# An antibody Fv against Puccinia replication factor A protein 3

The target was replication factor A protein 3 from the rust fungus Puccinia, the small subunit of a complex that binds single-stranded DNA. The site on it consisted mainly of a partly hydrophobic strand and nearby loops rich in acidic residues.

Target sequence: MDVPTPRVSSSLLGQYVGQVVRISGKVISLSPELLIESSDGGQVTVGDSAACGTEITDEFIELVAKVETETRVKALDCSNLGDKYDLKLAQAVVDIIHNPNLRCERAPCF

Starting Fv: VH: QVQLQESGPGLVKPSETLSLTCTVSGFSVSQGYQHWVRQAPGKGLEWLGVITNLGKTHYNTPFTSRLTISVDTSKNQFSLKLSSVTAADTAVYYCARYFPGQSFHWGQGTLVTVSS VL: EIVLTQSPDFQSVTPKEKVTITCRASQSVSNRLHWYQQKPDQSPKLLIKHADDLLSGIPSRFSGSGSGTDFTLTINSLEAEDAATYYCQQTKSKPKTFGQGTKLEIK

A model of the two together, with the target as the first chain:
């Protein structure tokens, strides 16, 4: 069964160790490794950022990444999101996705 | 406050190597992308190339065989070497630094004249 | 390589008038188009990033618009200090090319 890559924020990383996730954040530092601030304010170290085919040019980015620890991921792909991306809105989306009581799917909302 | 300052000889002889250094303060050269841009007298801006904090370079196509950009993190400097210069390489040379989400920070520029 | 063509190359303008400068890209740059102002003997100064994002400290008489291949810089009420050469730059693809420039002079 194919499942969409889950969208997460930094506080959820521990639940996804070994899995591929989507995570958005603000670029904080490029050295010694890429450091982003997730939509929930937590910092995430991003290994292997050179593996992205896209040059990181914007304040906000989205990563497709394999989770290594609760604070560290390994980049698989990167996308630039501009300098006006709304991280508060992004966190709201993550909160809805991970709270069954706040989302409605084809299945009944219980 | 971020500041960049170009330095190097203002006069270079044809066929020799033009060598410039950009000294940076207010941030580390390991944080961001370091660019060189030039402007021939009375002409427009020409992008020469970039070096990342990891040492990866990209050069504008006409310069791929003559241009070397390097970084020295211990001195917080990055540099330009342009070999086999001709009069066509006479220009004001600017160093510039970019960090994602910030504006480019430019040096004041230094004129390099290629003349016998 | 993406070629940027500005229009006009030169314009002599009366103060308080509206000025429009265009930049056309040879292929789409999405919104990765930026506008610089350069006064004589000075380094370029970024005015607008990503087509329409006016930088802090730049007067509100400056604005930008467009996406893809056609972009416009507008100065709604020209002031004498706006006499300068204006450049567009694309950062979609390397090499990061500049337009040829538009020189504005005050009548």
């Amino acid at each position: 069964m194919d499942v969409p890559t889950p969208r997460v924020s930094s506080s959820l990383l521990g639940q996804y160790v070994g899995q591929v996730v989507r995570i958005s954040g603000k670029v904080i530092s490029l050295s010694p490794e890429l450091l982003i601030e997730s939509s929930d304010g937590g910092q995430v170290t991003v290994g292997d950022s050179a593996a992205c085919g896209t040059e990181i040019t914007d304040e906000f980015i989205e990563l497709v990444a394999k989770v290594e620890t609760e604070t560290r991921v390994k980049a698989l792909d990167c996308s630039n999101l501009g300098d006006k991306y709304d991280l508060k809105l992004a966190q709201a989306v993550v909160d809805i996705i991970h709270n069954p009581n706040l989302r409605c799917e084809r299945a009944p909302c219980f | 406050q971020v500041q960049l300052q170009e330095s190097g000889p203002g006069l270079v002889k044809p066929s020799e190597t033009l060598s410039l250094t950009c000294t940076v303060s207010g941030f580390s050269v390991s944080q961001g992308y370091q660019h060189w841009v030039r402007q021939a007298p009375g002409k427009g801006l020409e992008w020469l190339g970039v070096i990342t904090n990891l040492g990866k370079t990209h050069y504008n196509t006409p310069f791929t065989s003559r241009l070397t950009i390097s970084v020295d993190t211990s001195k917080n400097q990055f540099s330009l070497k342009l070999s086999s210069v001709t009069a066509a390489d006479t220009a004001v040379y600017y160093c510039a630094r970019y960090f994602p989400g910030q504006s480019f920070h430019w040096g004041q520029g230094t004129l390099v004249t290629v003349s016998s | 390589e993406i070629v940027l063509t500005q229009s006009p190359d030169f314009q002599s303008v009366t103060p308080k008038e509206k000025v429009t400068i265009t930049c056309r890209a040879s292929q789409s740059v999405s919104n990765r188009l930026h506008w610089y102002q350069q006064k004589p003997d000075q380094s370029p100064k970024l005015l607008i990033k990503h087509a329409d994002d006016l930088l802090s400290g730049i007067p509100s008489r400056f604005s930008g618009s467009g996406s893809g291949t056609d972009f416009t810089l507008t100065i709604n009420s020209l002031e004498a200090e706006d006499a300068a050469t204006y450049y567009c730059q694309q950062t979609k693809s390397k090499p990061k090319t500049f337009g040829q420039g538009t020189k504005l002079e005050i009548k």

The structures and binding outcomes below were all computed, with no measured affinities behind them. Residues are numbered sequentially along each chain, rather than by an antibody scheme. Binder residues carry the prefix VH or VL, and residues without a prefix belong to the target.

In the starting model, the VH loops covered target V27, S29, L30 and S31, together with I56, T57 and D58. VL supplied salt bridges, pairing VL R32 with D58, VL K49 with D83, VL D53 with K84, and both VL K94 and VL K96 with E55. Each variant was built from the incumbent, the best design so far, and its swaps were carried forward only if it ranked higher.

## The VH contacts around L30 and T57

Variant 1 carried VH Q31E in CDR-H1. The glutamine had rested against S29 and S31, hydrogen bonding to S29 and to the backbone of L30 and S31. The variant ranked lower than the incumbent. Glutamate kept those hydrogen bonds and added another to S31, but lost the packing there. Elsewhere, VH P100 left V27, and D83 exchanged its salt bridge with VL K49 for a hydrogen bond with VL H50. Extra negative charge may have been unwelcome near an acidic surface.

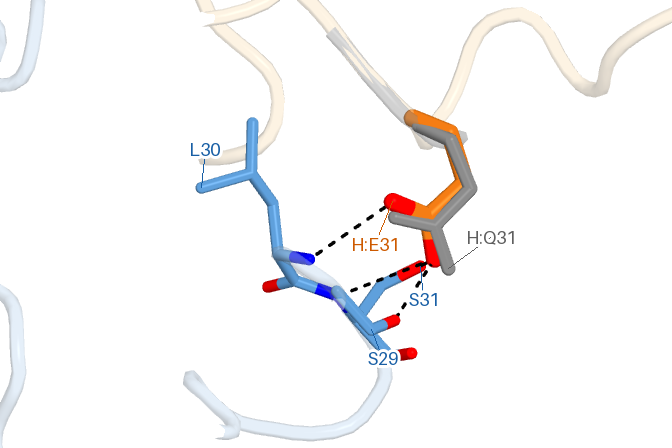
VH Q31E beside target S29, L30 and S31, with the old side chain in gray, the new one in orange and target residues in blue. Only one of the repeated predictions is pictured each time, with dashes for its possible hydrogen bonds; the text goes by what most predictions agree on, which may be fewer bonds.

Variant 2 combined VH Y33W in CDR-H1 with VH Y98N in CDR-H3. VH Y33 had touched L30 and hydrogen bonded to the I56 backbone, while VH Y98 had lain against T57 and bonded to its backbone. The pair ranked far lower. The Fv could not be placed reliably on the target, so there were no new contacts to interpret. The added bulk of tryptophan, the loss of a ring beside T57, or both could have been responsible.

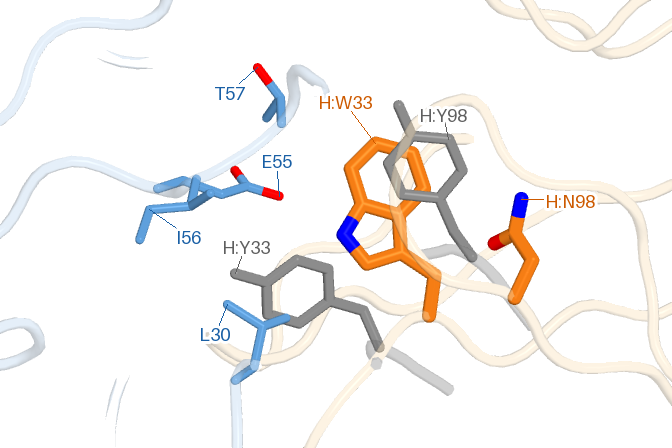
VH Y33W and VH Y98N with target L30, E55, I56 and T57.

## CDR-H3 and the VL framework

Variant 3 paired VH Y98F with VL K49R, replacing the tyrosine at T57 and the framework lysine that had formed a salt bridge with D83. It ranked about level with the incumbent and was set aside. Phenylalanine still lay against T57, although it had no hydroxyl for the backbone hydrogen bond. Arginine only grazed D83, which gained a hydrogen bond from VL H50. The swaps may each have been harmless here, or their effects may have cancelled.

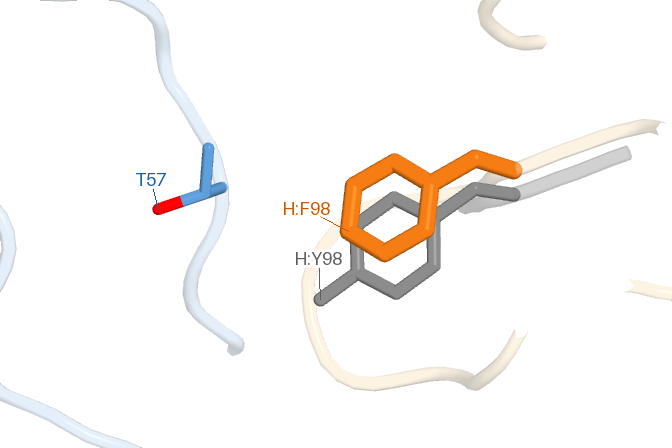
VH Y98F next to target T57.

Variant 4 joined the same VH Y98F swap at T57 to VH F104Y, at a CDR-H3 position that had made no consistent target contact. This combination ranked higher and became the incumbent. VH F98 kept the packing against T57 without the hydrogen bond, and VH Y104 formed no lasting contact. The contacts did not explain the gain, and neither swap could be credited alone.

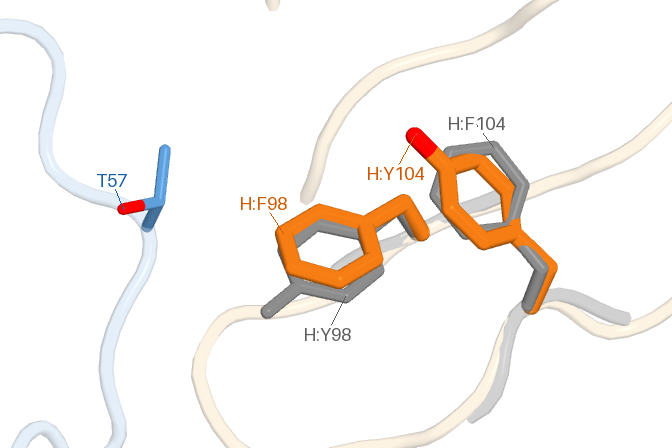
VH Y98F and VH F104Y with target T57.

Variant 5 made VL K49R by itself, again replacing the lysine paired with D83. It fell far below the new incumbent. Arginine now formed salt bridges with D58 and D83 and hydrogen bonded to the T57 backbone, contacts that looked favorable and did not account for the drop. Because variant 3 had tolerated the same swap without VH F104Y, its effect appeared to depend on the surrounding sequence.

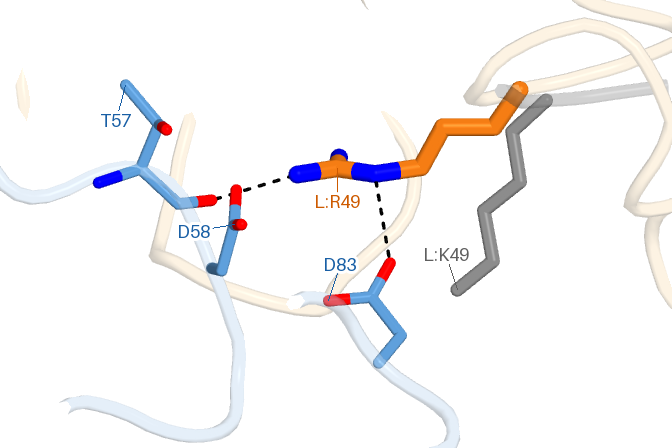
VL K49R among target T57, D58 and D83.

In variant 6, VH G101V replaced a CDR-H3 glycine that had only brushed T57, D58, E59 and D83. The result ranked far lower. Valine found no stable partner, VH F98 left T57, and VH P100 lost V27 and L30. Meanwhile, VH F99 picked up I56 and T57, and VH Q102 hydrogen bonded to E59. Glycine fits spaces and backbone angles that a branched residue cannot, so the swap probably disturbed how the whole loop sat.

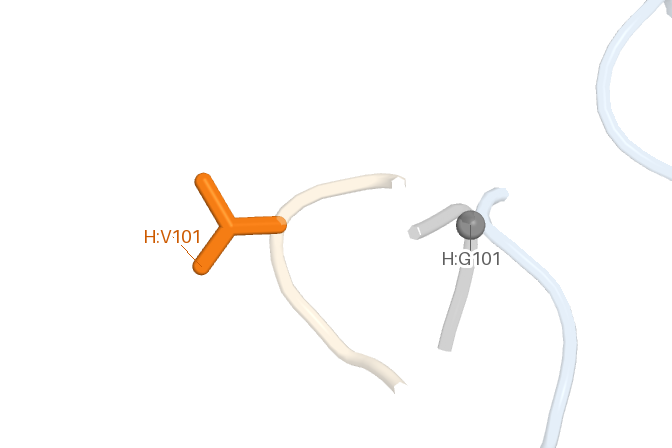
VH G101V, with the old binder laid onto the new pose and no target residue near enough to be drawn.

Variant 7 introduced VH P100Y where proline had nestled among V27, L30, I56, T57 and D58. It ranked far below the incumbent. Tyrosine kept V27, L30 and D58, reached E59 and bonded to the I28 backbone, but gave up I56 and T57. Packing also disappeared between VH Q31 and S31 and between VH F99 and V27. The compact, rigid proline ring likely fitted between the target's strand and loop better than a long aromatic side chain.

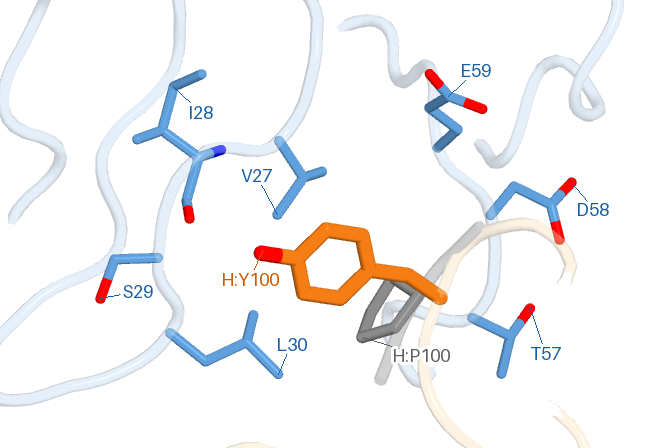
VH P100Y with target V27, I28, L30, T57, D58 and E59.

Variant 8 carried VH F98H, changing the ring that had rested on T57. The ranking was essentially unchanged, and phenylalanine stayed. Histidine made the same contact, while the backbones of VH G101 and T57 gained a hydrogen bond. A flat ring seemed sufficient here, whether or not it was polar.

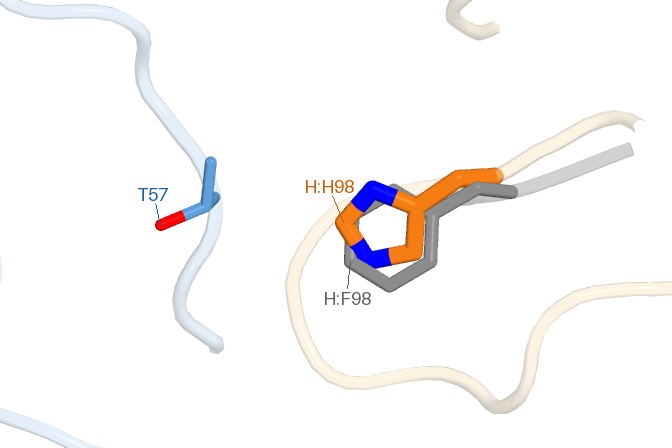
VH F98H beside target T57.

## CDR-H1 and the target backbone

Variant 9 introduced VH Y33M. In the incumbent, this tyrosine had touched L30, E55 and I56 and hydrogen bonded to the I56 backbone. The swap lowered the ranking. Methionine retained only the E55 contact, suggesting that a flexible hydrophobic chain could not stand in for a ring holding a hydroxyl against the target backbone.

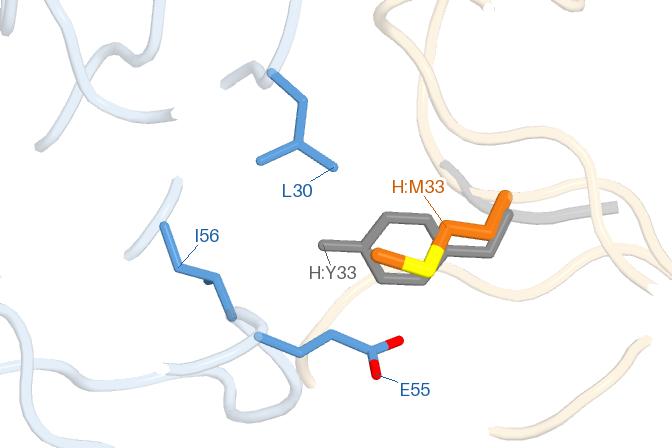
VH Y33M with target L30, E55 and I56.

Variant 10 used VH Q31T to replace the glutamine that had bonded to S29 and the backbone of L30 and S31. It ranked far lower. Threonine made only glancing contact with L30 and S31, and packing was lost between VH Y33 and I56 and between VH L54 and A50. Threonine was probably too short to span the gap. Together with variant 1, this suggested that both the length and the neutral amide of glutamine mattered.

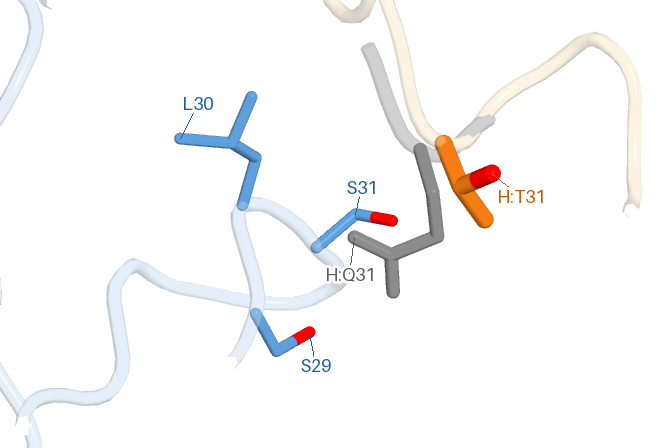
VH Q31T near target S29, L30 and S31.

## CDR-H3 between strand and loop

Variant 11 combined VH F98L and VH P100H, altering the ring at T57 and the proline that had spanned V27, L30 and I56 through D58. The design ranked far lower than the incumbent. Leucine made no persistent contact. Histidine touched V27, D58 and E59 and formed hydrogen bonds with the T57 and D58 backbone, but lost L30 and I56. The new polar contacts apparently did not repay the lost hydrophobic packing, although the cost could not be divided between the swaps.

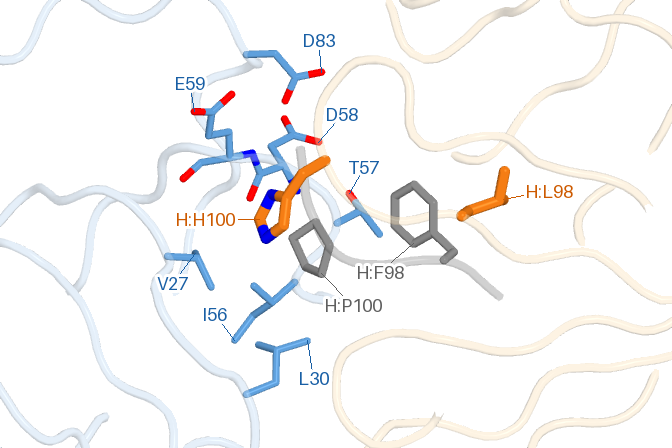
VH F98L and VH P100H with target V27, L30, I56 through E59, and D83.

Variant 12 carried VH F99W, enlarging a ring that had lain across V27, S29 and L30. It came out lower in rank. Tryptophan covered I28, S29 and L30, and hydrogen bonds appeared from the VH S30 backbone to S31 and between the VH G101 and T57 backbones. However, neither VH W99 nor VH P100 now packed against V27. The larger ring may have shifted the loop off that hydrophobic residue.

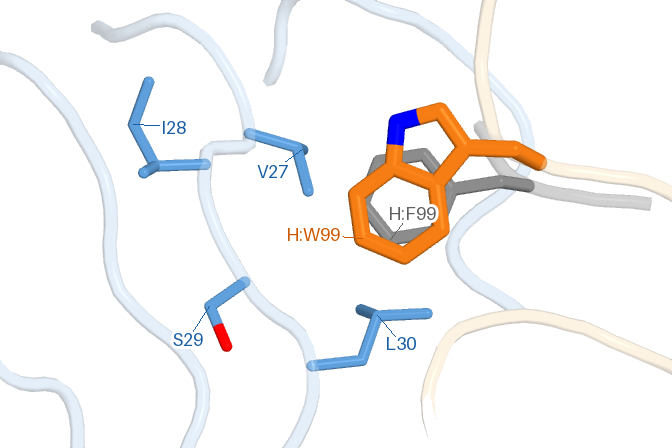
VH F99W along target V27, I28, S29 and L30.

Variant 13 made VH F99Y and VH P100T together, at neighbors that had shared V27 and L30. It ranked far lower. Tyrosine moved to T57, displacing or replacing the contact made by VH F98, while threonine merely skimmed T57 through E59 and D83. VH Q31 also lost its packing against S31. Making this hydrophobic pair more polar and flexible may have released it from the strand, but neither swap was tested alone.

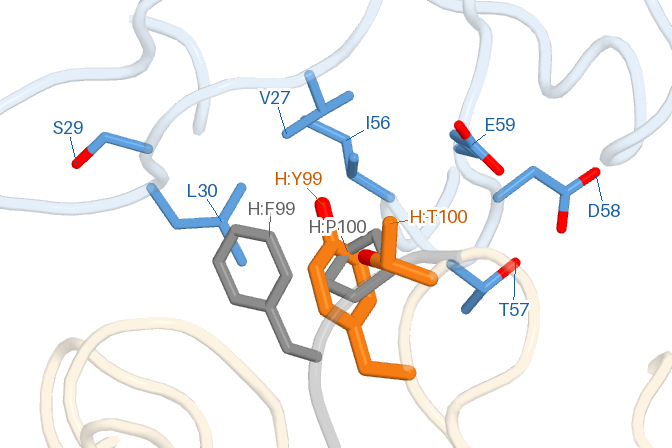
VH F99Y and VH P100T with target V27, S29, L30 and I56 through E59.

## CDR-L3 and CDR-H2 around E55 and I56

Variant 14 introduced VL K94Y in CDR-L3, where lysine had formed a salt bridge with E55. It ranked higher and took over as the incumbent. Tyrosine both hydrogen bonded to E55 and lay against it, although VH Y33 lost its packing with I56. Exposed salt bridges often contribute little because water competes for the charges, so a ring offering surface contact as well as a hydrogen bond may have been the better partner.

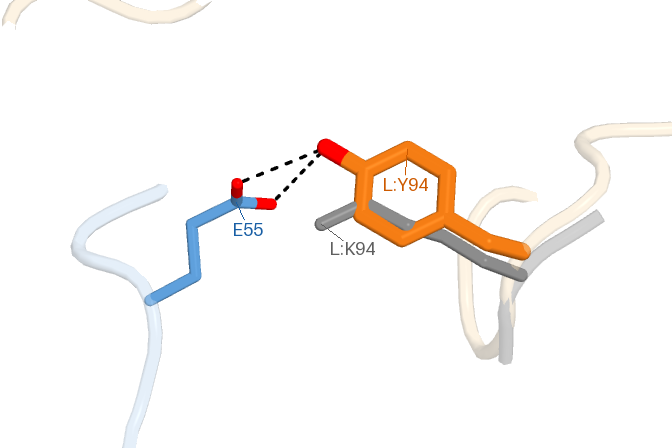
VL K94Y beside target E55.

Variant 15 carried VH N53Y in CDR-H2. The asparagine had touched L30 and hydrogen bonded to its backbone. The variant ranked higher, and the swap was kept. Tyrosine stayed against L30 but bonded to the I56 backbone instead. VH H58 gained a hydrogen bond to E55, while VH Y33 lost L30 and VH P100 lost V27. The longer aromatic side chain probably helped by linking the L30 and I56 segments of the site.

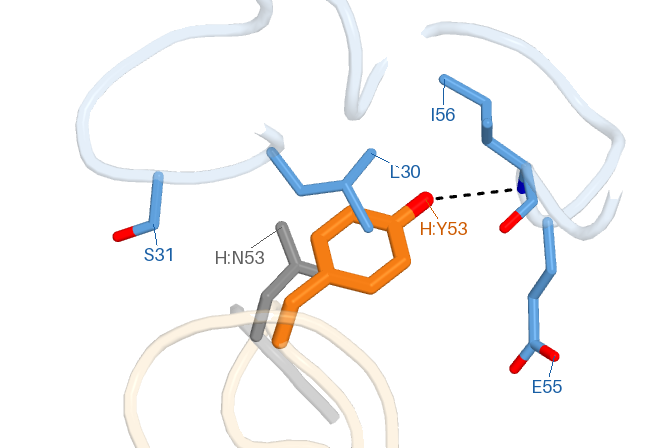
VH N53Y with target L30, S31, E55 and I56.

## The whole interface

Variant 15 was the best design overall, carrying VH N53Y, VH Y98F, VH F104Y and VL K94Y. It ranked far higher than the start, and its interface was predicted with confidence.

Final Fv: VH: QVQLQESGPGLVKPSETLSLTCTVSGFSVSQGYQHWVRQAPGKGLEWLGVITYLGKTHYNTPFTSRLTISVDTSKNQFSLKLSSVTAADTAVYYCARFFPGQSYHWGQGTLVTVSS VL: EIVLTQSPDFQSVTPKEKVTITCRASQSVSNRLHWYQQKPDQSPKLLIKHADDLLSGIPSRFSGSGSGTDFTLTINSLEAEDAATYYCQQTKSYPKTFGQGTKLEIK

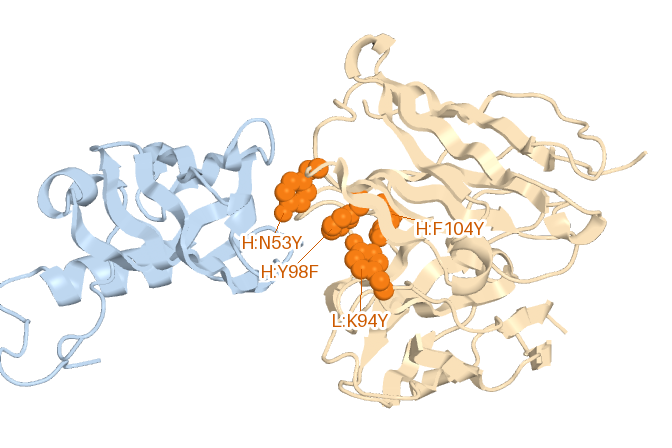
The final complex, with the target in pale blue, the binder in pale orange and the side chains that differ from the start as orange spheres.

The predictions favored a compact CDR-H3 core, with phenylalanine at VH 99 along V27 through L30, proline at VH 100 between L30 and I56 through D58, and glycine at VH 101. VH 98 was suited to a ring against T57 and needed no hydroxyl. Around this core, the models preferred neutral side chains long enough to reach the target backbone: glutamine at VH 31 for L30 and S31, and tyrosines at VH 33 and VH 53 for I56.

On the acidic side, predicted binding was best with tyrosine at VL 94 against E55 and lysine at VL 49 against D83. VL R32 remained paired with D58, although it was never varied. The predictions argued against bulkier or more polar replacements at VH 99 through 101, a short or acidic residue at VH 31, loss of the tyrosine at VH 33, and arginine at VL 49 alongside VH Y104. Extra hydrogen bonds did not rescue the variants that disturbed the packing of the core.